# Editing an antibody Fv against heat shock protein 15

The starting design was an antibody Fv that sat against heat shock protein 15 from Pseudomonadota, with all three VH loops engaged and VL making a smaller contribution. The structures and binding effects described here were all computed, and none was measured.

Target sequence: MPSDVEAIRLDKWLWAARFYKTRSLASDAINGGKVHVNGQRTKAAKDIKIGTEITINKNGYTWHIAVTALTGQRRPAKEADLLYQETPESHNKRQHQIQAEREQKELLGFSGIDHKPNKKDRRLIHRFKHS

Starting design: VH: QVQLQESGPGLVKPSETLSLTCTVSGFSILSSQLHWVRQAPGKGLEWLGVITGGGNTSYNTPFTSRLTISVDTSKNQFSLKLSSVTAADTAVYYCARQSFTSIDHWGQGTLVTVSS VL: EIVLTQSPDFQSVTPKEKVTITCRASQSVSDNLHWYQQKPDQSPKLLIKHATTLESGIPSRFSGSGSGTDFTLTINSLEAEDAATYYCQQNQAFPSTFGQGTKLEIK

Co-folded model of the target and the binder:
């Protein structure tokens, strides 16, 4: 694999690492203050290198990561988290939030939350919301 | 005090599956990239593959059909399975932790001999 | 795949001499090249990370230089305890690869 990537734009890297579906979405998130580099607001064109610390706020979740690899190509989902190392604190906080949301869904549905709802389950949920 | 310790059978018969476990302590497996590297007697280091705490892997090309690396985050363990082994797979097998971009801690290594 | 070629394969050296080991990559690895020392019957030990950065606890007689494709490990005043095999490793691209090794022995 040829490697002329010694530094890369932040928006391109976020896209390559699959945090955003397009570079334009990554750029919008950076400019909108959802992405910080070393704790600071930054530009989509900011060159980053291996070791750059990034905070990403997306869809109600937060990632605190350090860049461990650079690529100019979008990586398959199976490889994307090989490009960074997330802090344990960030991972644990996000997993706690996901678990709390899962427990909320269990209160709305019986033991069936651990399987996809069938037509019957969907009807029960619908009646509950509109009663 | 980061530690990595390989364990598993030291003798495996040809055509069978080599299976090793690395038990880690002193760091979070969830935030690390974890490698397997082997060294045939008298030879150099050969990178086998890497796994993240999320279970994503990359394998060295010759091994893509025979190698499986997996992780059990609840036990702070990751493992290696290499199927259809031959005498050429006789080696010391190391597990290792990548911090940032460099492998900074290695297990002590375990010799696996493939012999009938 | 990125091939790392070390030179020399083997060197017999006298204590207090300056020793130079080279590692050449088949394509650029930027500074994502690392050096390891492996003493007989021991695990590899990280010496130099990112081409030039000395790992904590490693004696200052070790130094690394280079970027891109050409890298050098230098031992400025060899000690007897430095008899070992030295490996370079790139982690720029998968698969990660090691050089073939350079064995240093004491005369």
């Amino acid at each position: 694999m040829p490697s002329d990537v010694e530094a890369i734009r932040l928006d391109k890297w976020l896209w390559a690492a699959r945090f955003y579906k397009t570079r334009s979405l990554a750029s919008d998130a950076i400019n909108g203050g959802k992405v910080h580099v070393n704790g600071q607001r930054t530009k989509a064109a900011k060159d980053i290198k291996i070791g750059t610390e990034i905070t990403i706020n997306k869809n109600g979740y937060t990632w605190h990561i350090a860049v461990t690899a650079l690529t100019g190509q979008r990586r398959p989902a199976k490889e994307a988290d090989l490009l960074y190392q997330e802090t344990p604190e960030s991972h644990n906080k996000r997993q706690h939030q996901i678990q709390a949301e899962r427990e909320q869904k269990e209160l709305l549905g019986f033991s069936g939350i651990d399987h996809k709802p069938n037509k019957k389950d969907r009807r029960l949920i619908h009646r509950f919301k509109h009663s | 005090q980061v530690q990595l310790q390989e364990s598993g059978p030291g003798l495996v018969k040809p055509s069978e599956t080599l299976s090793l476990t690395c038990t880690v302590s002193g760091f979070s497996i969830l935030s690390s990239q974890l490698h397997w590297v082997r060294q045939a007697p008298g030879k150099g280091l050969e990178w086998l593959g890497v796994i993240t705490g999320g279970g994503n892997t990359s394998y060295n090309t010759p091994f893509t059909s025979r190698l499986t690396i997996s992780v059990d985050t609840s036990k702070n363990q990751f493992s290696l399975k290499l199927s259809s082994v031959t005498a050429a797979d006789t080696a010391v097998y190391y597990c290792a932790r990548q911090s940032f971009t460099s492998i900074d801690h290695w297990g002590q290594g375990t010799l696996v001999t493939v012999s009938s | 795949e990125i091939v790392l070629t070390q030179s020399p394969d083997f060197q017999s050296v006298t204590p207090k001499e300056k020793v130079t080991i080279t590692c050449r990559a088949s394509q650029s690895v930027s500074d994502n090249l690392h050096w390891y020392q492996q003493k007989p019957d021991q695990s590899p030990k990280l010496l130099i990370k990112h081409a030039t950065t000395l790992e904590s606890g490693i004696p200052s007689r070790f130094s690394g230089s280079g970027s891109g494709t050409d890298f050098t490990l230098t031992i400025n005043s060899l000690e007897a305890e430095d008899a070992a095999t030295y490996y370079c490793q790139q982690n720029q691209a998968f698969p990660s690869t090691f050089g073939q090794g350079t064995k240093l022995e004491i005369k």

Numbering runs sequentially along each chain, rather than by an antibody scheme. Binder residues carry the label VH or VL, and all others belong to the target.

In CDR-H1, VH S28 and VH S31 lay against target P88, and VH L30 against H91, while VH Q33 hydrogen-bonded to T68. In CDR-H2, VH T52 and VH N56 converged on D81. In CDR-H3, VH F100 met G51 and Q85, and VH T101 met I50 and T68. Completing the interface, VL S30 touched E6, VL Q92 bonded to the backbone of V5, and VL F94 rested on L82.

Each design was compared with the reference, meaning the best design up to that point, beginning with this one.

## VH Q33M

The first edit put methionine in place of VH Q33, the hydrogen-bond partner of target T68. It was predicted to destabilize the complex and was dropped. No reliable pose emerged, so the new contacts were unknown. Methionine has roughly glutamine's reach but lacks its amide, which suggests that polar bonding mattered here.

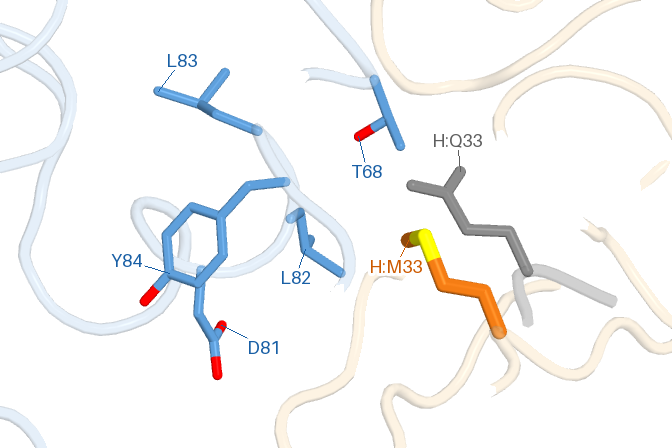
VH Q33M, with the old side chain in gray, the new one in orange, and target T68, D81, L82 and Y84 in blue. Only one of the repeated predictions is pictured each time, with dashes for its possible hydrogen bonds; the text goes by what most predictions agree on, which may be fewer bonds.

## VL F94R

In CDR-L3, VL F94 leaned on target L82, and this design exchanged its ring for arginine. Computed binding stayed about level, and the reference stood. The arginine could not be placed with confidence, but tolerance of so different a side chain hinted that the ring contributed little.

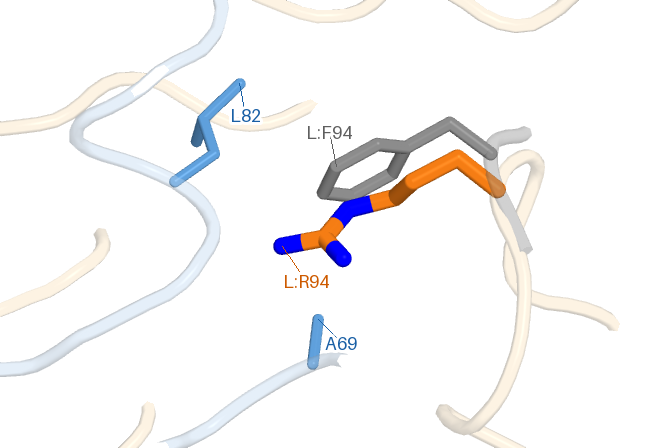
VL F94R beside target A69 and L82.

## VH S31T

VH S31 made a backbone hydrogen bond to target Q85 and touched P88. Changing it to threonine added a single methyl group. The result was a large predicted gain, and this design became the reference.

The threonine kept the bond to Q85 and settled against E86 and H91, while VH N56 picked up a contact with L82. A short, branched side chain probably filled this space better than serine, and may have steadied the loop as well.

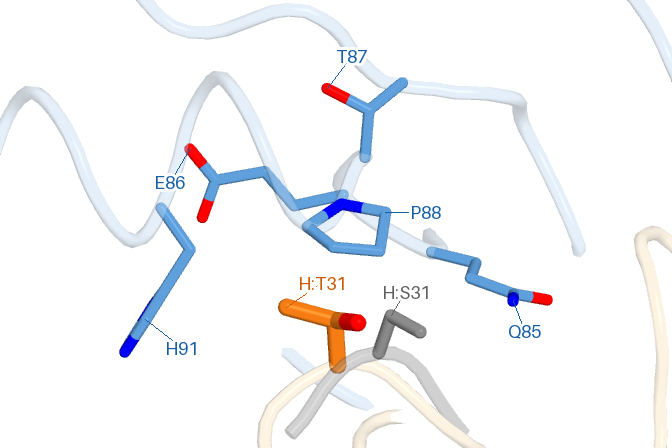
VH S31T with target Q85, E86, P88 and H91.

## VH T31R

Next, arginine replaced VH T31, which bonded to target Q85 and lay against E86 and H91. Computed binding went down sharply, so threonine stayed.

Arginine preserved the backbone bond and even hydrogen-bonded to H91, and VH F100 gained a contact with T87. However, the packing against E86 disappeared, and VH L30 came away from H91. A long, flexible side chain apparently disturbed the local fit by more than an added hydrogen bond could repay.

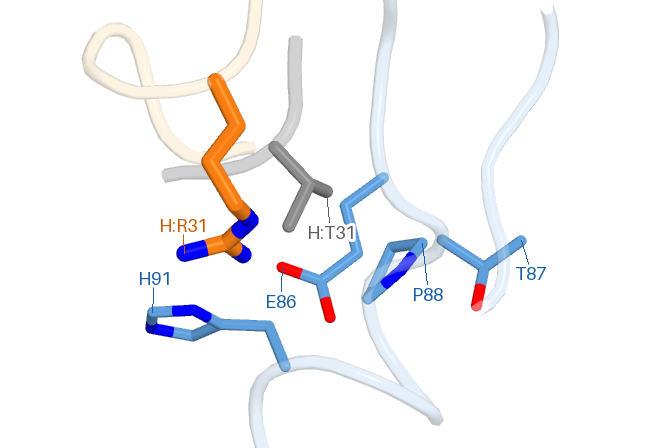
VH T31R with target E86, T87, P88 and H91.

## VH Q98T

VH Q98, in CDR-H3, only grazed target T68 and Q85, and this edit shortened it to threonine. The predicted effect was negative, and glutamine was retained. Threonine still brushed Q85 but no longer reached T68. Such faint contacts did not really explain the loss, though glutamine may have helped support the loop's shape.

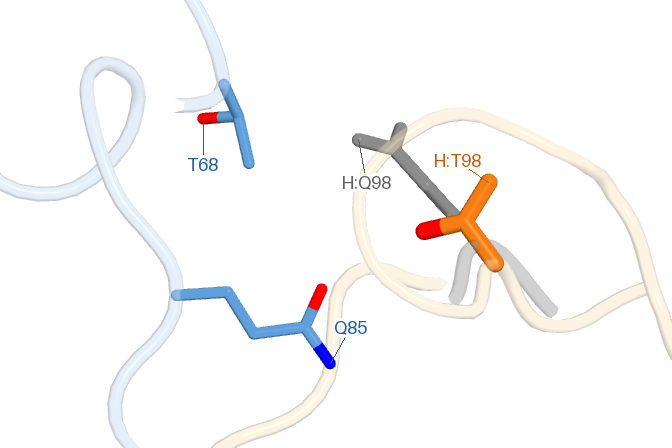
VH Q98T near target T68 and Q85.

## VH T31Q, VH T52R and VH F100L

This design edited all three VH loops. VH T31, which contacted target Q85, E86 and H91, became glutamine. VH T52, which bonded to D81 and nestled against D81 and L82, became arginine. VH F100, which in the reference touched A66 and made a backbone bond to Q85, became leucine.

Together they brought a large predicted loss, and none was kept. With no trustworthy pose and three simultaneous edits, the blame could not be assigned. One possibility was that longer side chains crowded the places where the two threonines had fitted.

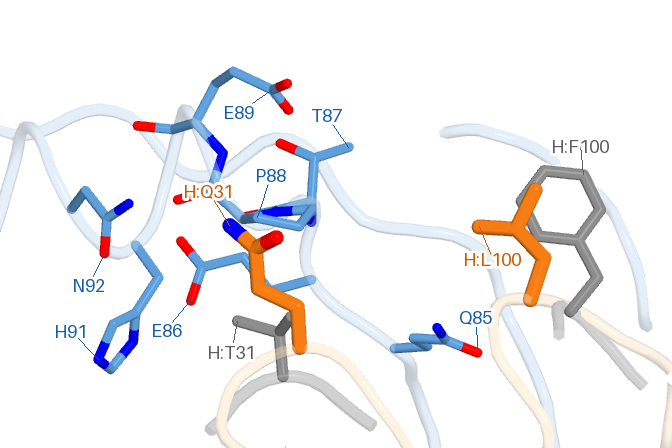
VH F100L and VH T31Q, laid onto the reference pose, with target Q85, E86, P88 and H91.

## VH T101W

VH T101 sat against target I50 and T68, and here it became tryptophan. The edit was predicted to destabilize the complex severely, leaving the reference unchanged. The pose was too uncertain to show new contacts, but the bulky indole ring was probably too much for a site that had accommodated threonine.

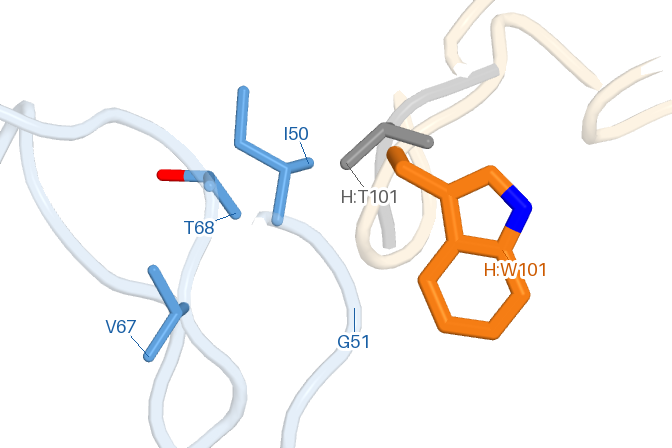
VH T101W with target I50, G51, V67 and T68.

## VH N56S

In CDR-H2, serine replaced VH N56, which hydrogen-bonded to target D81 and the backbone of K78 and pressed against K78, D81 and L82. Computed binding went up, and the edit joined VH T31 in a new reference.

Serine kept both hydrogen bonds and the contact with L82, while its other packing moved from K78 and D81 to E79. The smaller residue seemed to satisfy the same polar partners with less crowding.

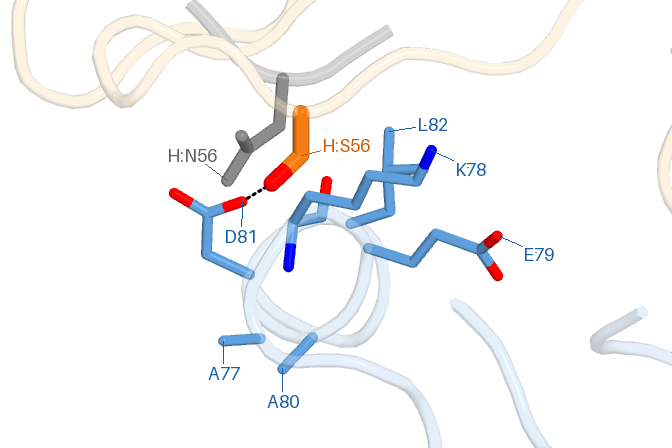
VH N56S among target K78, E79, D81 and L82.

## VH T57Y, VH F100H and VL S96Y

VH T57, which skimmed target K78 and L82, became tyrosine. VH F100, with its contact to A66 and backbone bond to Q85, became histidine. VL S96, which had no consistent target contact, became tyrosine. The combination was predicted to stabilize the complex, and all three edits were carried into the reference.

The histidine lay against G51 and A66 and hydrogen-bonded to E53, giving up the bond to Q85. Both tyrosines remained marginal, with VH Y57 brushing L82 and VL Y96 brushing T68, and VL F94 lost its firm contact with L82. A ring that could both pack and bond to a carboxylate offered a plausible explanation, but no design isolated the histidine, so the credit belonged to the set.

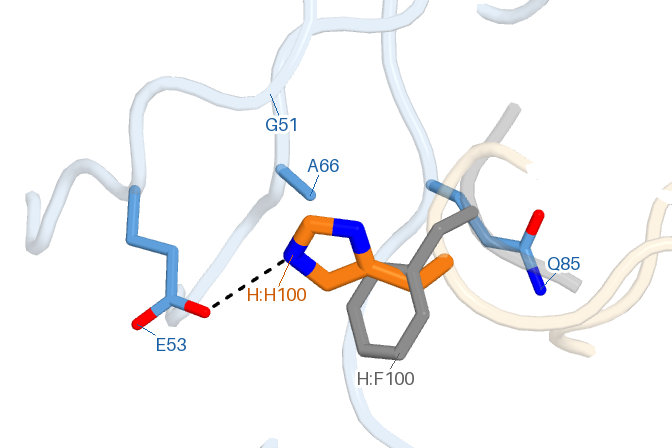
VH F100H with target G51, E53, A66 and Q85.

## VH T52V

VH T52 hydrogen-bonded to target D81 and fitted against D81 and L82. Changing it to valine preserved the shape while swapping the hydroxyl for a methyl. The predicted effect was strongly negative, and the edit was discarded.

Valine touched the same residues but could not bond to D81, and VH S56 lost its own bond to D81 too. The likely lesson was that this carboxylate needed hydrogen-bond donors, since covering a charged group without giving it polar partners is costly.

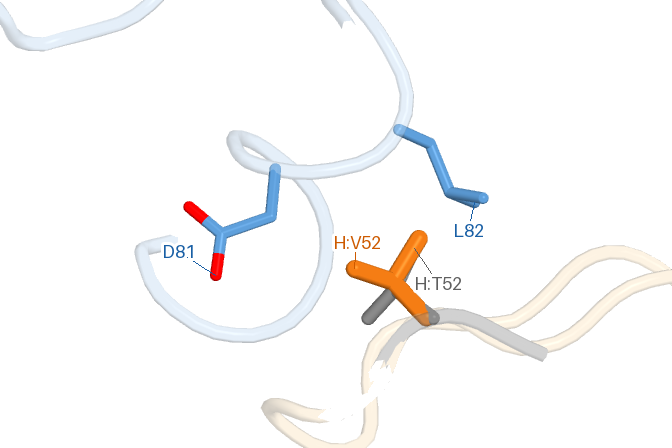
VH T52V beside target D81 and L82.

## VH T31V

The same exchange was then made at VH T31, which by now rested on target P88 and H91 and still made its backbone bond to Q85. Computed binding was essentially unchanged, and the reference kept threonine.

Valine contacted E86, P88 and H91, although the backbone bond was absent. Here the compact, branched shape appeared to matter more than the hydroxyl, in contrast to VH position 52.

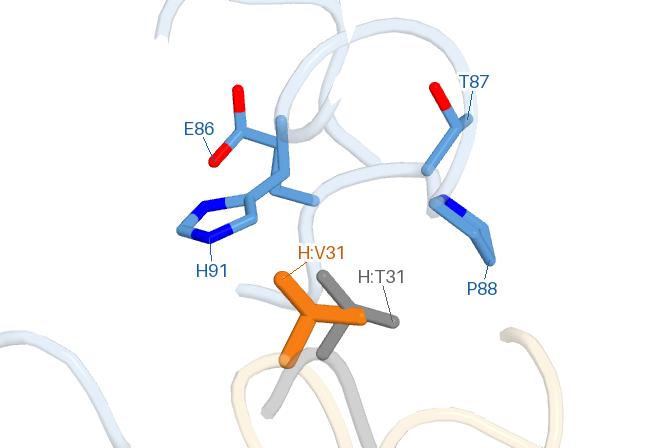
VH T31V with target E86, T87, P88 and H91.

## VH T31H

Another design put histidine in place of VH T31, amid the same contacts with target Q85, P88 and H91. This gave a predicted loss and was not kept.

Histidine maintained those contacts, but two hydrogen bonds vanished elsewhere: that from VH Q33 to the backbone of Y84, and the backbone bond between VH Q98 and Q85. The larger ring may have nudged neighboring parts of the interface out of register.

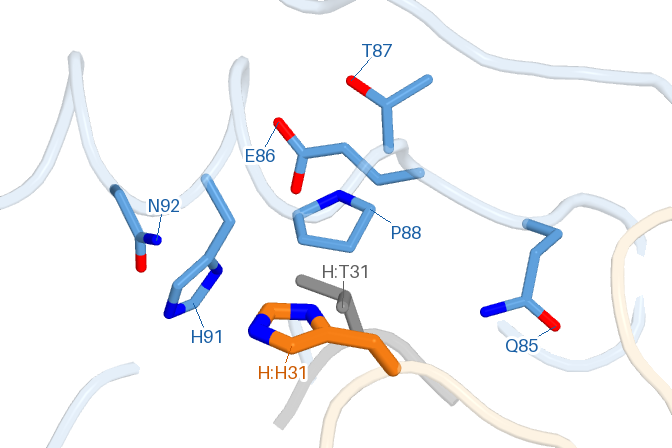
VH T31H with target Q85, P88, H91 and N92.

## VL S30R

In CDR-L1, VL S30 made only glancing contact with target E6 in the reference, and this edit turned it into arginine. The predicted effect was neutral, so serine remained. Arginine lay along E6 and bonded to its backbone. Those additions brought no evident benefit, perhaps because ordering a flexible side chain near the target's terminus cost as much as it returned.

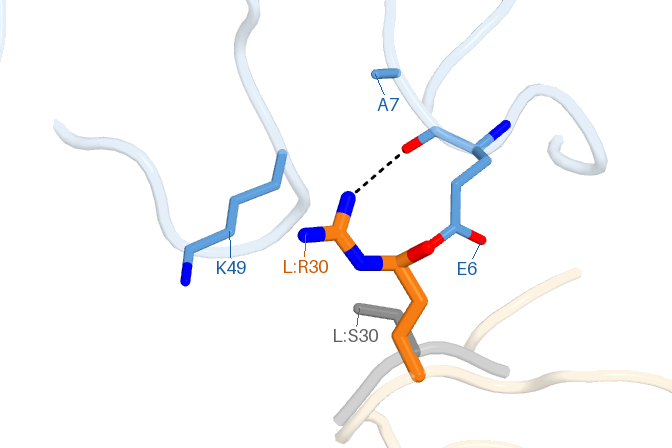
VL S30R near target E6, A7 and K49.

## VL S28M

Nearby, VL S28 hydrogen-bonded to target E6 and was replaced by methionine. Computed binding hardly moved, and the reference held. Methionine lost the bond and scarcely reached E6, suggesting that water could readily substitute for this peripheral interaction.

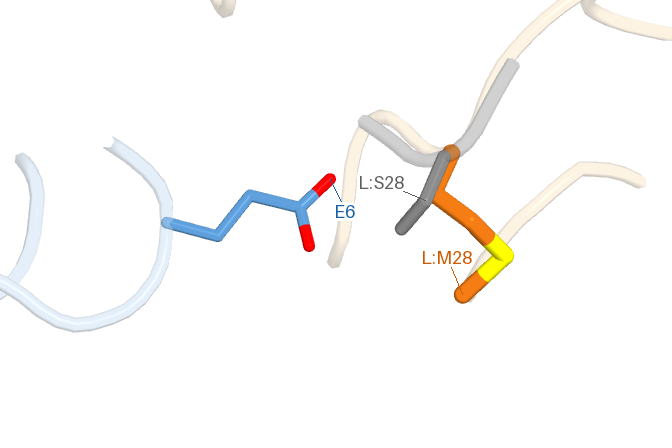
VL S28M beside target E6.

## VH L30F, VH T101I and VL F94Y

VH L30, now only lightly touching target H91, became phenylalanine. VH T101, against I50 and T68, became isoleucine. VL F94, in loose contact with A69 and L82, became tyrosine. Computed binding went down, and all three edits were dropped.

The phenylalanine packed against H91, VH T31 gained contacts with E86 and T87, and the tyrosine stayed loosely engaged. Isoleucine kept I50 but traded T68 for G51. Meanwhile, VH H100 lost G51, and VH Q33 lost its bond to the backbone of Y84. Crowding around CDR-H3 could have outweighed the added packing, though the effects of the three edits could not be separated.

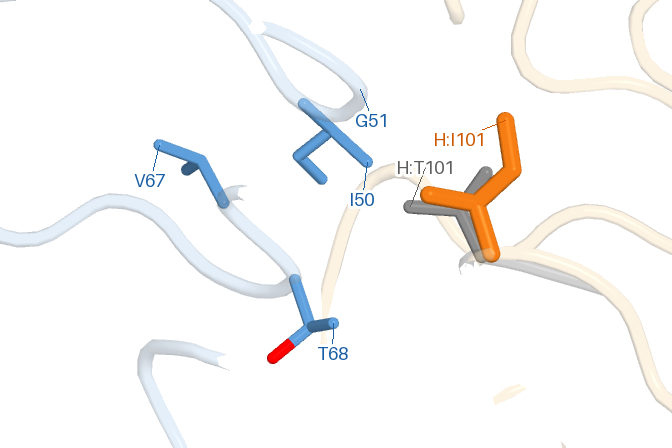
VH T101I with target I50, G51, V67 and T68.

## VH S31T, VH N56S, VH T57Y, VH F100H and VL S96Y together

The best design overall carried these five edits. It showed a large predicted gain over the start, with a confidently modelled interface.

Final design: VH: QVQLQESGPGLVKPSETLSLTCTVSGFSILTSQLHWVRQAPGKGLEWLGVITGGGSYSYNTPFTSRLTISVDTSKNQFSLKLSSVTAADTAVYYCARQSHTSIDHWGQGTLVTVSS VL: EIVLTQSPDFQSVTPKEKVTITCRASQSVSDNLHWYQQKPDQSPKLLIKHATTLESGIPSRFSGSGSGTDFTLTINSLEAEDAATYYCQQNQAFPYTFGQGTKLEIK

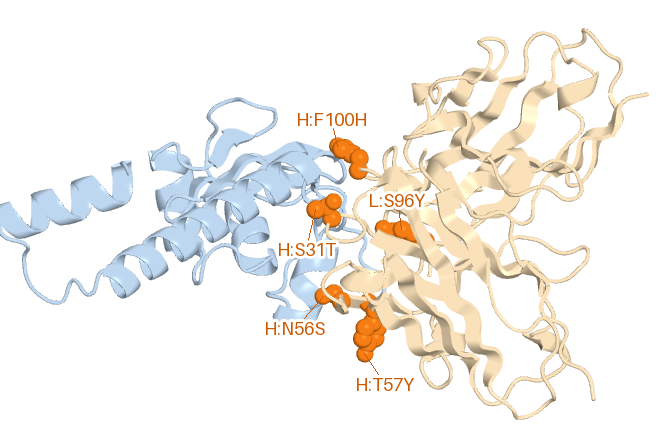
The whole final complex, with the target in pale blue, the binder in pale orange, and side chains that differ from the start as orange spheres.

## What the predictions favored

The predictions favored compact VH side chains with well-placed polar groups. Against target P88 and H91, VH position 31 did best with a small, branched residue, either threonine or valine. Around D81, the preference was for small hydrogen-bond donors, VH T52 and VH S56. Glutamine was favored at VH position 33, where it bonded to T68 and the backbones of L82 and Y84, and at VH position 98, beside Q85. VH T101 suited the surface formed by I50 and T68. VH H100 supplied a partner for E53, though its predicted benefit was seen only alongside VH Y57 and VL Y96.

In the final model, VL D31 formed a salt bridge with K49, VL N32 touched I50, and VL Q92 bonded to the backbone of V5, but none of these was varied. Single edits at VL positions 28, 30 and 94 made little computed difference.

The predictions argued against long or bulky residues at VH positions 31 and 101, and against nonpolar replacements at VH positions 33 and 52. Added contacts tended not to help when they came at the expense of the close fit and hydrogen bonds of the VH loops.